Substitutions in a two-helix minibinder against a hemerythrin domain

The starting design is a 63-residue minibinder that lays two helices against a mostly helical surface. Its target is a hemerythrin domain-containing protein from Streptosporangiales, possibly one domain of a longer chain. All structures and binding effects described here are inferred by computation, and none is observed in an experiment.

Target sequence: MHLRLREELAALREDVDTHLDGGPRRPRDLRTHCLAFCSALQRHHTGEDGGAFPALAEQFPGLRPVLDELRRDHVLVEDSLRRLQALLDDLDEKADATEVRTELDSLAALMETHFVYEEKRIVAALNGLKVPGWDRTRPDFLRIG

Starting binder sequence: MSAEEQIKEFIKVMERLIKESEEMLEEVKNEPDPEKREERRAEIESMKFFFEDLYELLKRQLQ

The predicted pose of the binder on its target:
Amino acid sequence: MHLRLREELAALREDVDTHLDGGPRRPRDLRTHCLAFCSALQRHHTGEDGGAFPALAEQFPGLRPVLDELRRDHVLVEDSLRRLQALLDDLDEKADATEVRTELDSLAALMETHFVYEEKRIVAALNGLKVPGWDRTRPDFLRIG
Amino acid sequence: MSAEEQIKEFIKVMERLIKESEEMLEEVKNEPDPEKREERRAEIESMKFFFEDLYELLKRQLQ
Repeated sequence: MHLRLREELAALREDVDTHLDGGPRRPRDLRTHCLAFCSALQRHHTGEDGGAFPALAEQFPGLRPVLDELRRDHVLVEDSLRRLQALLDDLDEKADATEVRTELDSLAALMETHFVYEEKRIVAALNGLKVPGWDRTRPDFLRIG
Repeated sequence: MSAEEQIKEFIKVMERLIKESEEMLEEVKNEPDPEKREERRAEIESMKFFFEDLYELLKRQLQ
């Protein structure tokens, strides 16, 4: 899923750049593409928050703090999407592909940071589940088996 | 349990979650409302893709 979303965002950013090079003649086509991407990203996070993360928390209760952190990251992404959608709702030719590109660049950086963090953080938390209590100087997990 | 054995256990959990997601996708075909059917299908598919991504990340740790 992350790979597909990365590819879709890259395609959208290229579409915006092409629009800027060719002039502002097609703002409604750009708007449609941006809104489709916003919907895809929102659905991805809804699926995580409402489905995948609860299932992981049931299997691995020790992941709950990490999953809660990731849900907070989703709020930041949602805020960025809301700003992009507001630019698109105010769309006439003047409100304008440059502002959309700036917000997309910000969203791309946020998404990449979040996707990398999510992937690494969940795996690191899984690997740590059998570590003995953090208040010990020596792990007992090898002794317990 | 070695780190390698622990990763293999996590992979087994992902395989089970993926299989359960596939079963849910078959069951959603029985929803008579086409709009609800598609909404539910997309939710389940998104969840399955997440487990598949995590499965692949864990497999890379073995290699």

On binder helix 1, F10 rests against target F60, L126 and L129, while V13, M14 and L17 cover target L56, Q59 and F60. Binder Q6 touches target K130, and binder R16 hydrogen-bonds to target Q59. On binder helix 2, M47, F50, F51 and L54 fill a largely nonpolar stretch around target A52, F53, L56 and I122. Binder L57 and L58 extend the contact over target E119, V123 and L126. Toward the edges, binder F49 and D53 meet target M1, and binder Q61 hydrogen-bonds to target N127.

Every substitution is in the binder. Each candidate is built on the best design so far, the incumbent, and compared with it.

1. When it comes to F10→Y/S46→A/F49→E, predicted binding to the target gets better. On helix 1, Y10 keeps the ring against target F60 and L126, leaves target L129 and adds a hydrogen bond to the L126 backbone. On helix 2, A46 only grazes target R43 and H44, much as the serine did. Binder E49 trades the phenylalanine's contact with target M1 for a salt bridge to target R4, a sensible pairing at the rim of an interface. Binder F50 and D53 now lie against target M1, although D53 loses its hydrogen bond there, and F50 also reaches target E118. The new polar links may account for the gain, but no single substitution can take the credit. All three carry forward in the new incumbent.

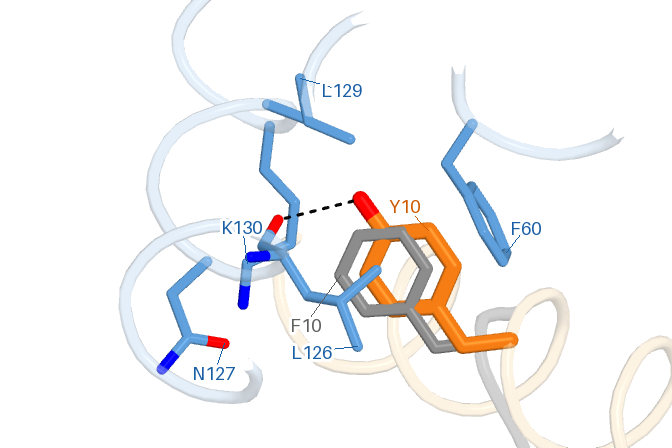
F10→Y, with the old side chain in gray, the new one in orange, and target F60, L126, N127, L129 and K130 in blue. Here and below, any dashes link polar atoms that lie close in one sampled model; the discussion ignores those that don't recur across predictions.

2. M1→P seems, in the prediction, to leave affinity intact. This is the binder's own first residue, in a loop ahead of helix 1, and neither methionine nor proline holds a lasting contact with the target. A free chain end presumably has little to gain or lose from proline's rigidity. The incumbent stays.

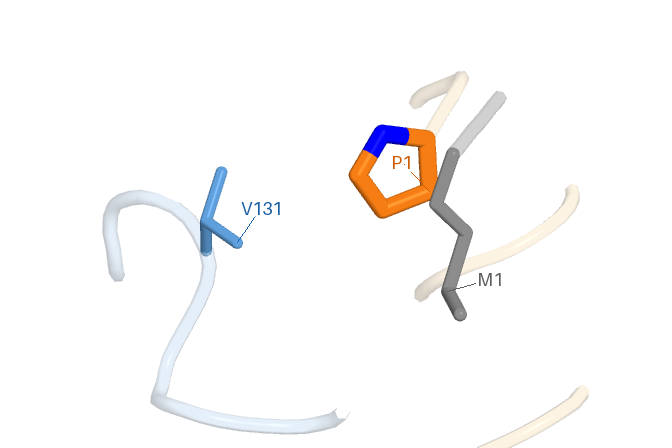
M1→P at the start of the binder, shown with target V131.

3. The L57→K variant is predicted to be a worse binder than the incumbent. Lysine lies against the same target residues as leucine, E119 and V123, and the only other difference is that binder F50 leaves target E118. The contacts therefore explain little. No salt bridge to target E119 appears, so one possibility is that the new charge is partly shielded from water without finding a partner. L57 is retained.

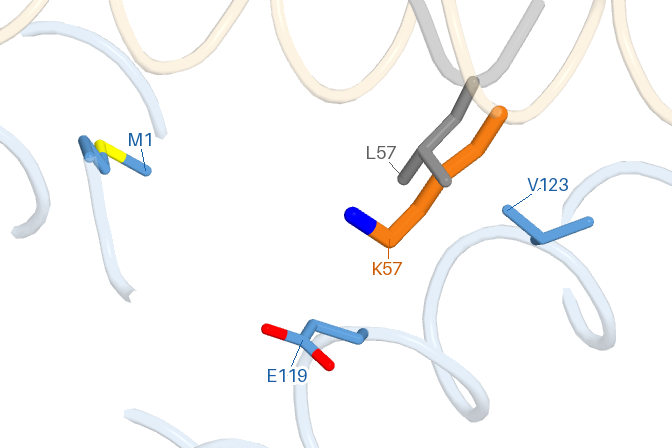
L57→K on helix 2, with target M1, E119 and V123.

4. For Y10→R/F50→L/Q61→K, computed affinity falls sharply relative to the incumbent. Binder R10 keeps the hydrogen bond to the target L126 backbone and adds one to target N127, but gives up target F60. Binder F50 had spread across target M1, E48, A52, F53, L56, E118 and I122, whereas L50 here meets only F53. Binder K61, like the glutamine, merely brushes target V123 and N127, and binder L54 loses target L126. Thinner nonpolar packing on both helices could outweigh the added hydrogen bond, but the blame cannot be divided among the substitutions. None is kept.

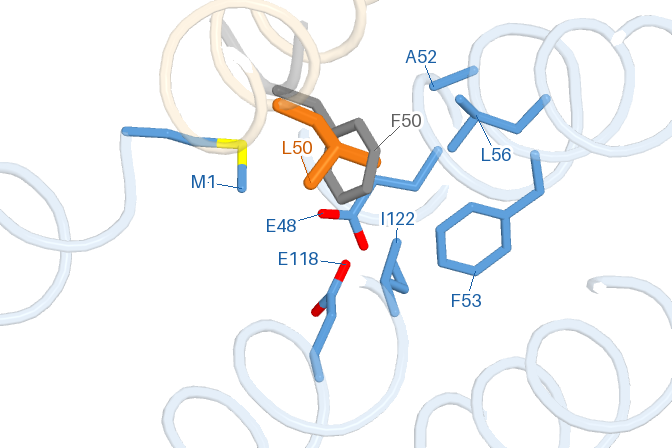
F50→L, with target M1, E48, A52, F53, L56, E118 and I122.

5. Owing to D53→Y, the modelled complex weakens. In the incumbent, this helix 2 aspartate sits against target M1 and hydrogen-bonds to the backbone of target H2. Tyrosine drops both links and instead leans on target E119 and hydrogen-bonds to it. Binder F50 loses target M1 as binder E49 picks it up, and binder L54 loses target L126. A short carboxylate suits an exposed backbone amide, and the bulky ring's new contacts apparently do not repay the rearrangement. D53 stays.

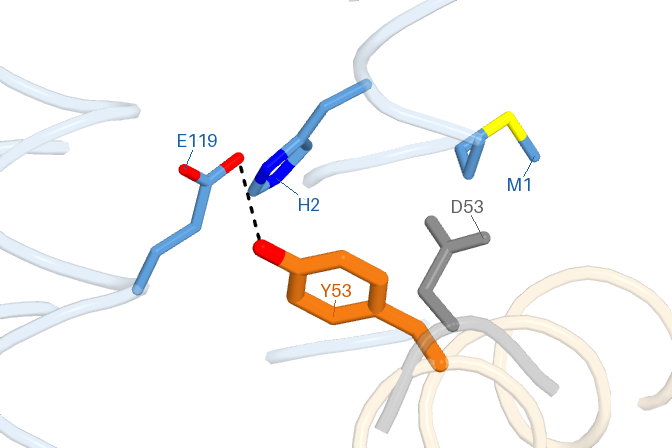
D53→Y, with target M1, H2 and E119.

6. The predicted outcome for V13→T/E43→P/L54→F, measured against the incumbent, is a heavy loss. The candidate cannot be placed reliably on the target, so its contacts are unknown. Beforehand, binder V13 covered target Q59 and F60, binder E43 touched target T46, and binder L54 nestled among target L56, I122 and L126. Threonine brings polarity to a packed site, proline can disrupt helix 2, and phenylalanine may crowd the leucine's space. Any of these could be responsible, and the incumbent stands.

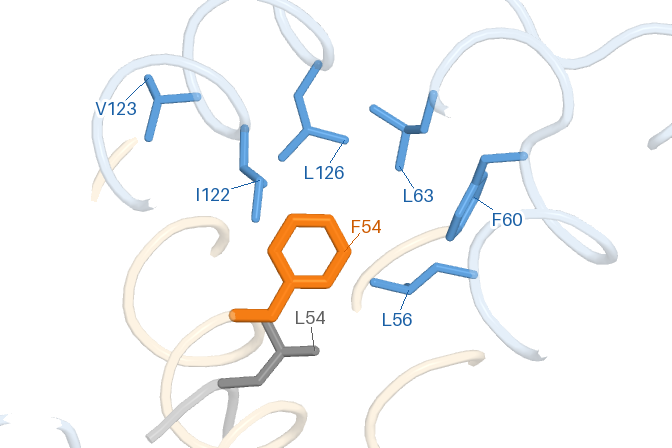
L54→F, with target L56, F60, L63, I122, V123 and L126.

7. With A3→P, predicted binding stays about where it was. Neither residue engages the target in a sustained way. Position 3 is at the start of helix 1, where proline is usually tolerated because the first turn's amides have no earlier helical partners. Binder F50 slips off target E118 at no evident cost, which suggests that this contact matters little. The substitution is not adopted.

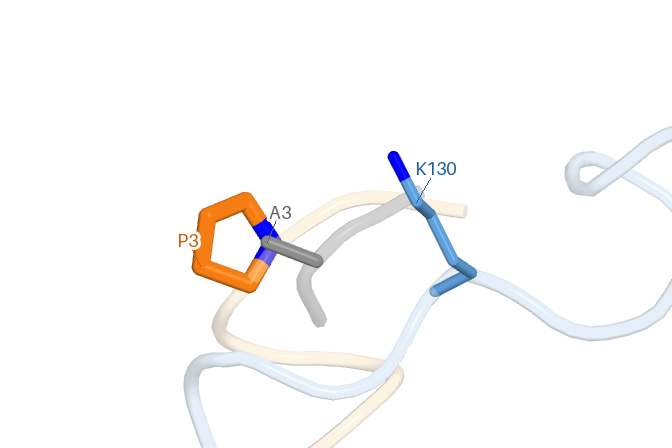
A3→P at the start of helix 1, shown with target K130.

8. F50→K appears to diminish computed affinity severely. The phenylalanine sat in the middle of the interface against target A52, F53, L56 and I122, among others, and with lysine no dependable binding arrangement emerges. Although target E48 and E118 border the site, its floor is hydrophobic, and burying a charge there is probably too costly. The incumbent is unchanged.

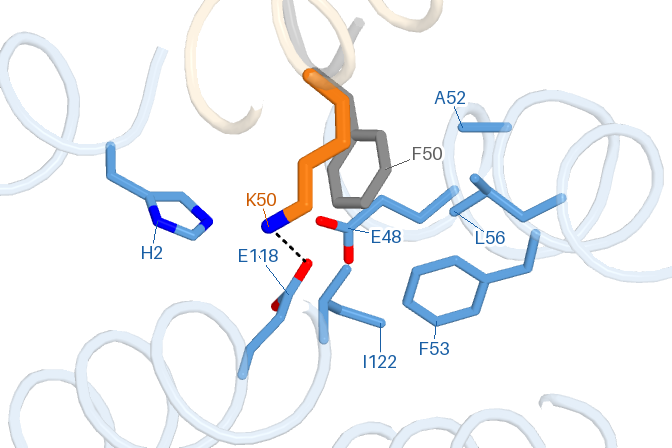
F50→K, with target H2, E48, A52, F53, L56, E118 and I122.

9. The L57→A variant is expected to bind about as well as the incumbent. Alanine still touches target E119 but no longer reaches target V123. Binder R60 forms a salt bridge with target E119, which may compensate. Target M1 passes from binder F50 and D53 to binder E49, and binder L54 leaves target L126. Together with candidate 3, this suggests that position 57 can spare its bulk more easily than it can accept a lysine. With no gain, L57 remains.

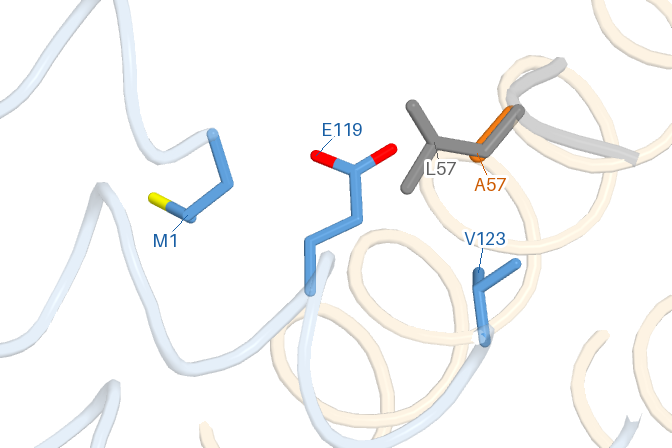
L57→A, with target M1, E119 and V123.

10. For L17→F, predicted affinity rises relative to the incumbent. In that design the helix 1 leucine only skims target A55 and Q59, while phenylalanine settles against both. The small alanine leaves room for a ring, and glutamine offers methylene groups to lie on, so the gain plausibly comes from filling a loose edge. Binder F50 again lets go of target E118. F17 carries forward in the new incumbent.

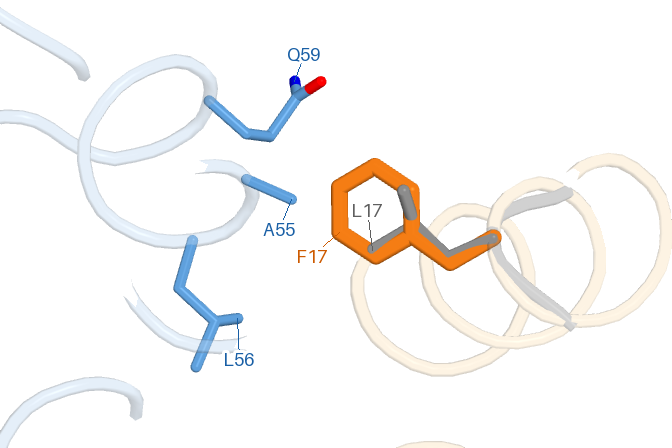
L17→F on helix 1, with target A55, L56 and Q59.

11. With A46→W, the complex is predicted to weaken. Alanine was only in glancing contact with target R43, H44 and G47, and tryptophan presses on target M1 and H44. Other contacts shift along helix 2: binder E43 loses target T46, binder D53 loses target M1, and binder L54 loses target L126. Binder F50 and L54 now meet target E119, and the D53 carboxylate comes close to that like charge. The indole may be nudging the helix out of its seat, so extra bulk does not help at every loose edge. A46 is kept.

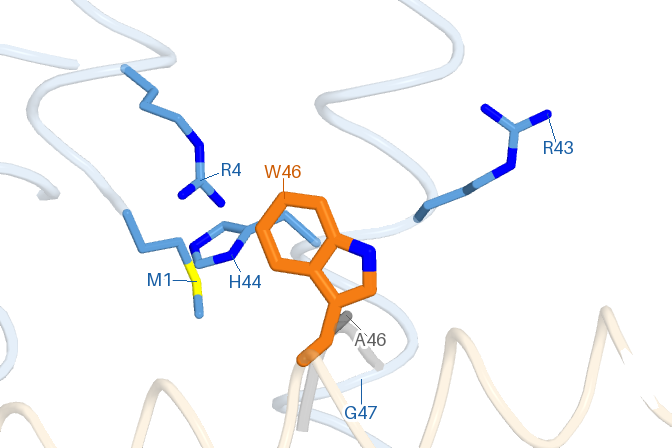
A46→W, with target M1, R4, R43, H44 and G47.

12. The computed outcome for Y10→E, set against the incumbent, is a wash. Glutamate loses the hydrogen bond to the target L126 backbone but still lies against target F60 and L126, and binder M14 gains contact with target F60. Neither the ring nor its hydrogen bond seems essential here, perhaps because glutamate's methylenes cover the patch while its charge stays near water. The incumbent keeps Y10.

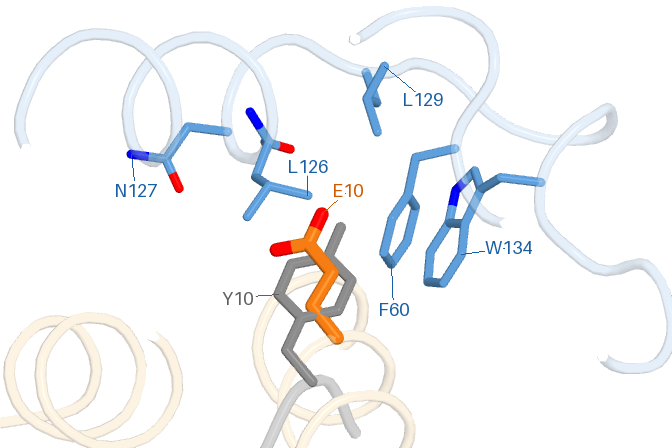
Y10→E, with target F60, L126, N127, L129 and W134.

13. When it comes to F17→W/M47→H/F51→I, predicted binding gets much worse. No trustworthy placement on the target results. In the incumbent, binder F17 covers target A55 and Q59, binder M47 lies over target G51 and A52, and binder F51 also meets A52. Such a flat patch of small residues likely demands a close fit, which a larger ring, a polar histidine or a β-branched isoleucine could each spoil. Their effects cannot be separated, and all are discarded.

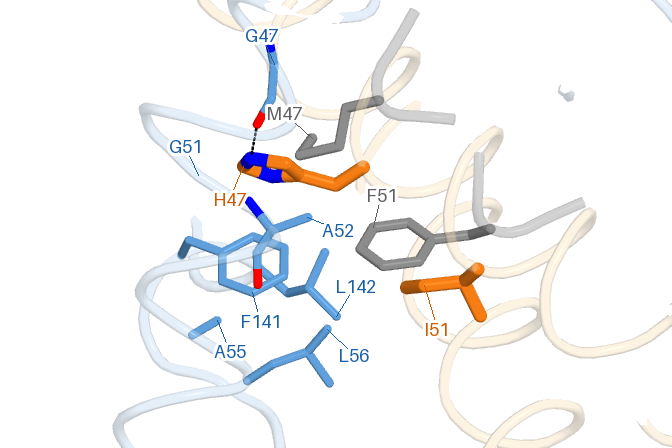
M47→H/F51→I, with target G47, G51, A52, A55, L56, F141 and L142.

14. Q6→W/Y10→M/V13→N seems to diminish predicted affinity greatly. All three lie on helix 1. Binder Q6 had hydrogen-bonded to the backbone of target L126 and L129, and W6 keeps only the L126 bond while resting on that residue. Binder M10 touches target L126 but loses the tyrosine's hydrogen bond and its contact with target F60. Binder N13 keeps target F60 but loses target Q59, and binder Q61 no longer bonds to target N127. The helix appears to grip less well, though no one substitution is shown to be the cause. The incumbent stays.

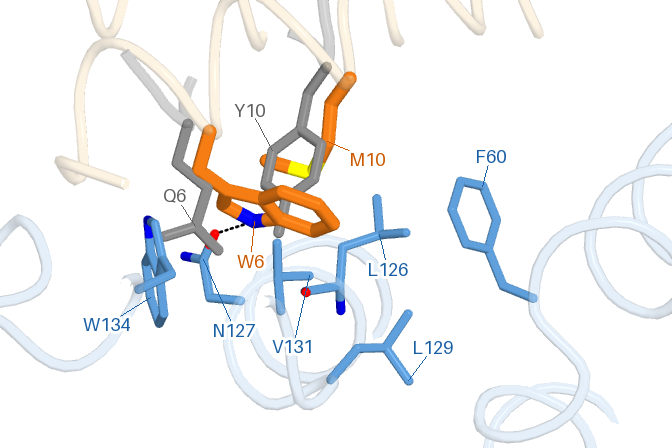
Q6→W/Y10→M, with target F60, L126, N127, L129, V131 and W134.

15. The Y10→P variant is modelled as a worse binder than the incumbent. Proline retains target L126 but loses both the backbone hydrogen bond and target F60, and binder Q6 loses its bond to the target L129 backbone. Glutamate gave up the same position 10 hydrogen bond without penalty, so the likelier causes are the lost F60 contact and the strain of a proline within helix 1. Y10 is retained.

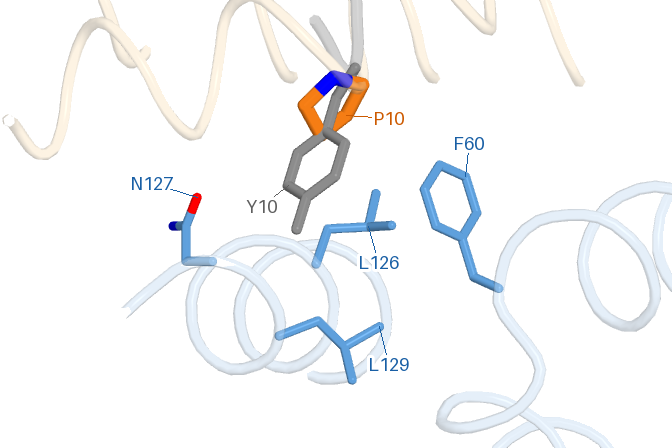
Y10→P, with target F60, L126, N127 and L129.

16. For F50→L, computed affinity rises relative to the incumbent. Leucine keeps target F53 and I122, adds target E119, and gives up target M1, E48, A52 and L56. Binder M14 now reaches target L56, and binder A46 settles on target H44. Against this, binder D53 leaves target M1 and nears the like charge of target E119, binder L54 loses target L126, and binder Q6 loses its bond to target L129. The contacts do not clearly explain the gain, though a smaller hydrophobic side chain may let the helices seat better. The same substitution was part of candidate 4, so that loss may reflect its companions or the absence of F17. L50 is carried forward.

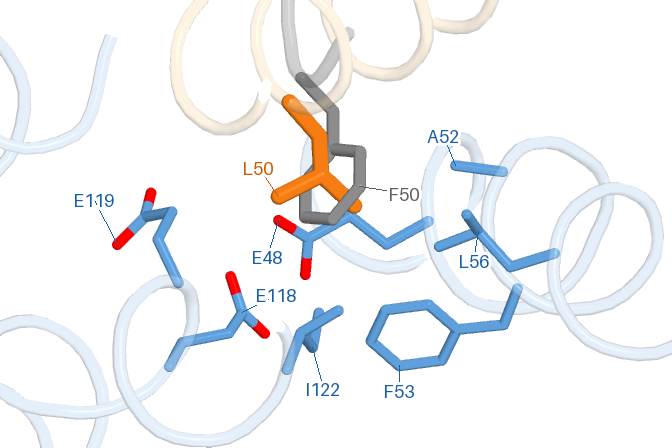
F50→L, with target E48, A52, F53, L56, E118, E119 and I122.

Candidate 16 is the best design overall. It carries F10→Y/L17→F/S46→A/F49→E/F50→L and is predicted to bind far better than the starting design, with a confidently modelled interface.

Final binder sequence: MSAEEQIKEYIKVMERFIKESEEMLEEVKNEPDPEKREERRAEIEAMKELFEDLYELLKRQLQ

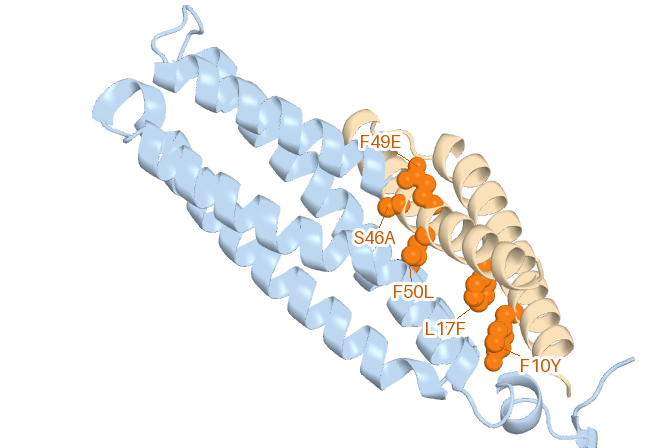
The final complex, with the target in pale blue, the binder in pale orange, and side chains that differ from the start as orange spheres.

The predictions favor a binder that covers the target's hydrophobic strip, from A52, F53 and L56 across to F60, I122, V123 and L126. On binder helix 2, position 50 wants a nonpolar side chain, with leucine preferred to phenylalanine in the final setting and lysine strongly disfavored. Binder M47, F51 and L54 complete this core, as V13 does on helix 1, although these were changed only in combination. At binder position 17, phenylalanine suits target A55 and Q59 better than leucine. Binder position 10 does well with tyrosine or glutamate, both of which span target F60 and L126.

Around the rim, the predictions favor alanine over tryptophan at binder position 46, aspartate over tyrosine at 53, and leucine or alanine over lysine at 57. Binder R16 and Q61 supply hydrogen bonds to target Q59 and N127. Binder E49 ends up against target M1, so its earlier salt bridge to target R4 is not an established requirement. Proline is tolerated at binder positions 1 and 3, away from the interface. The changes to avoid are charge in the hydrophobic center, proline in the middle of a contacting helix, and large rings that displace existing contacts near the target's N terminus.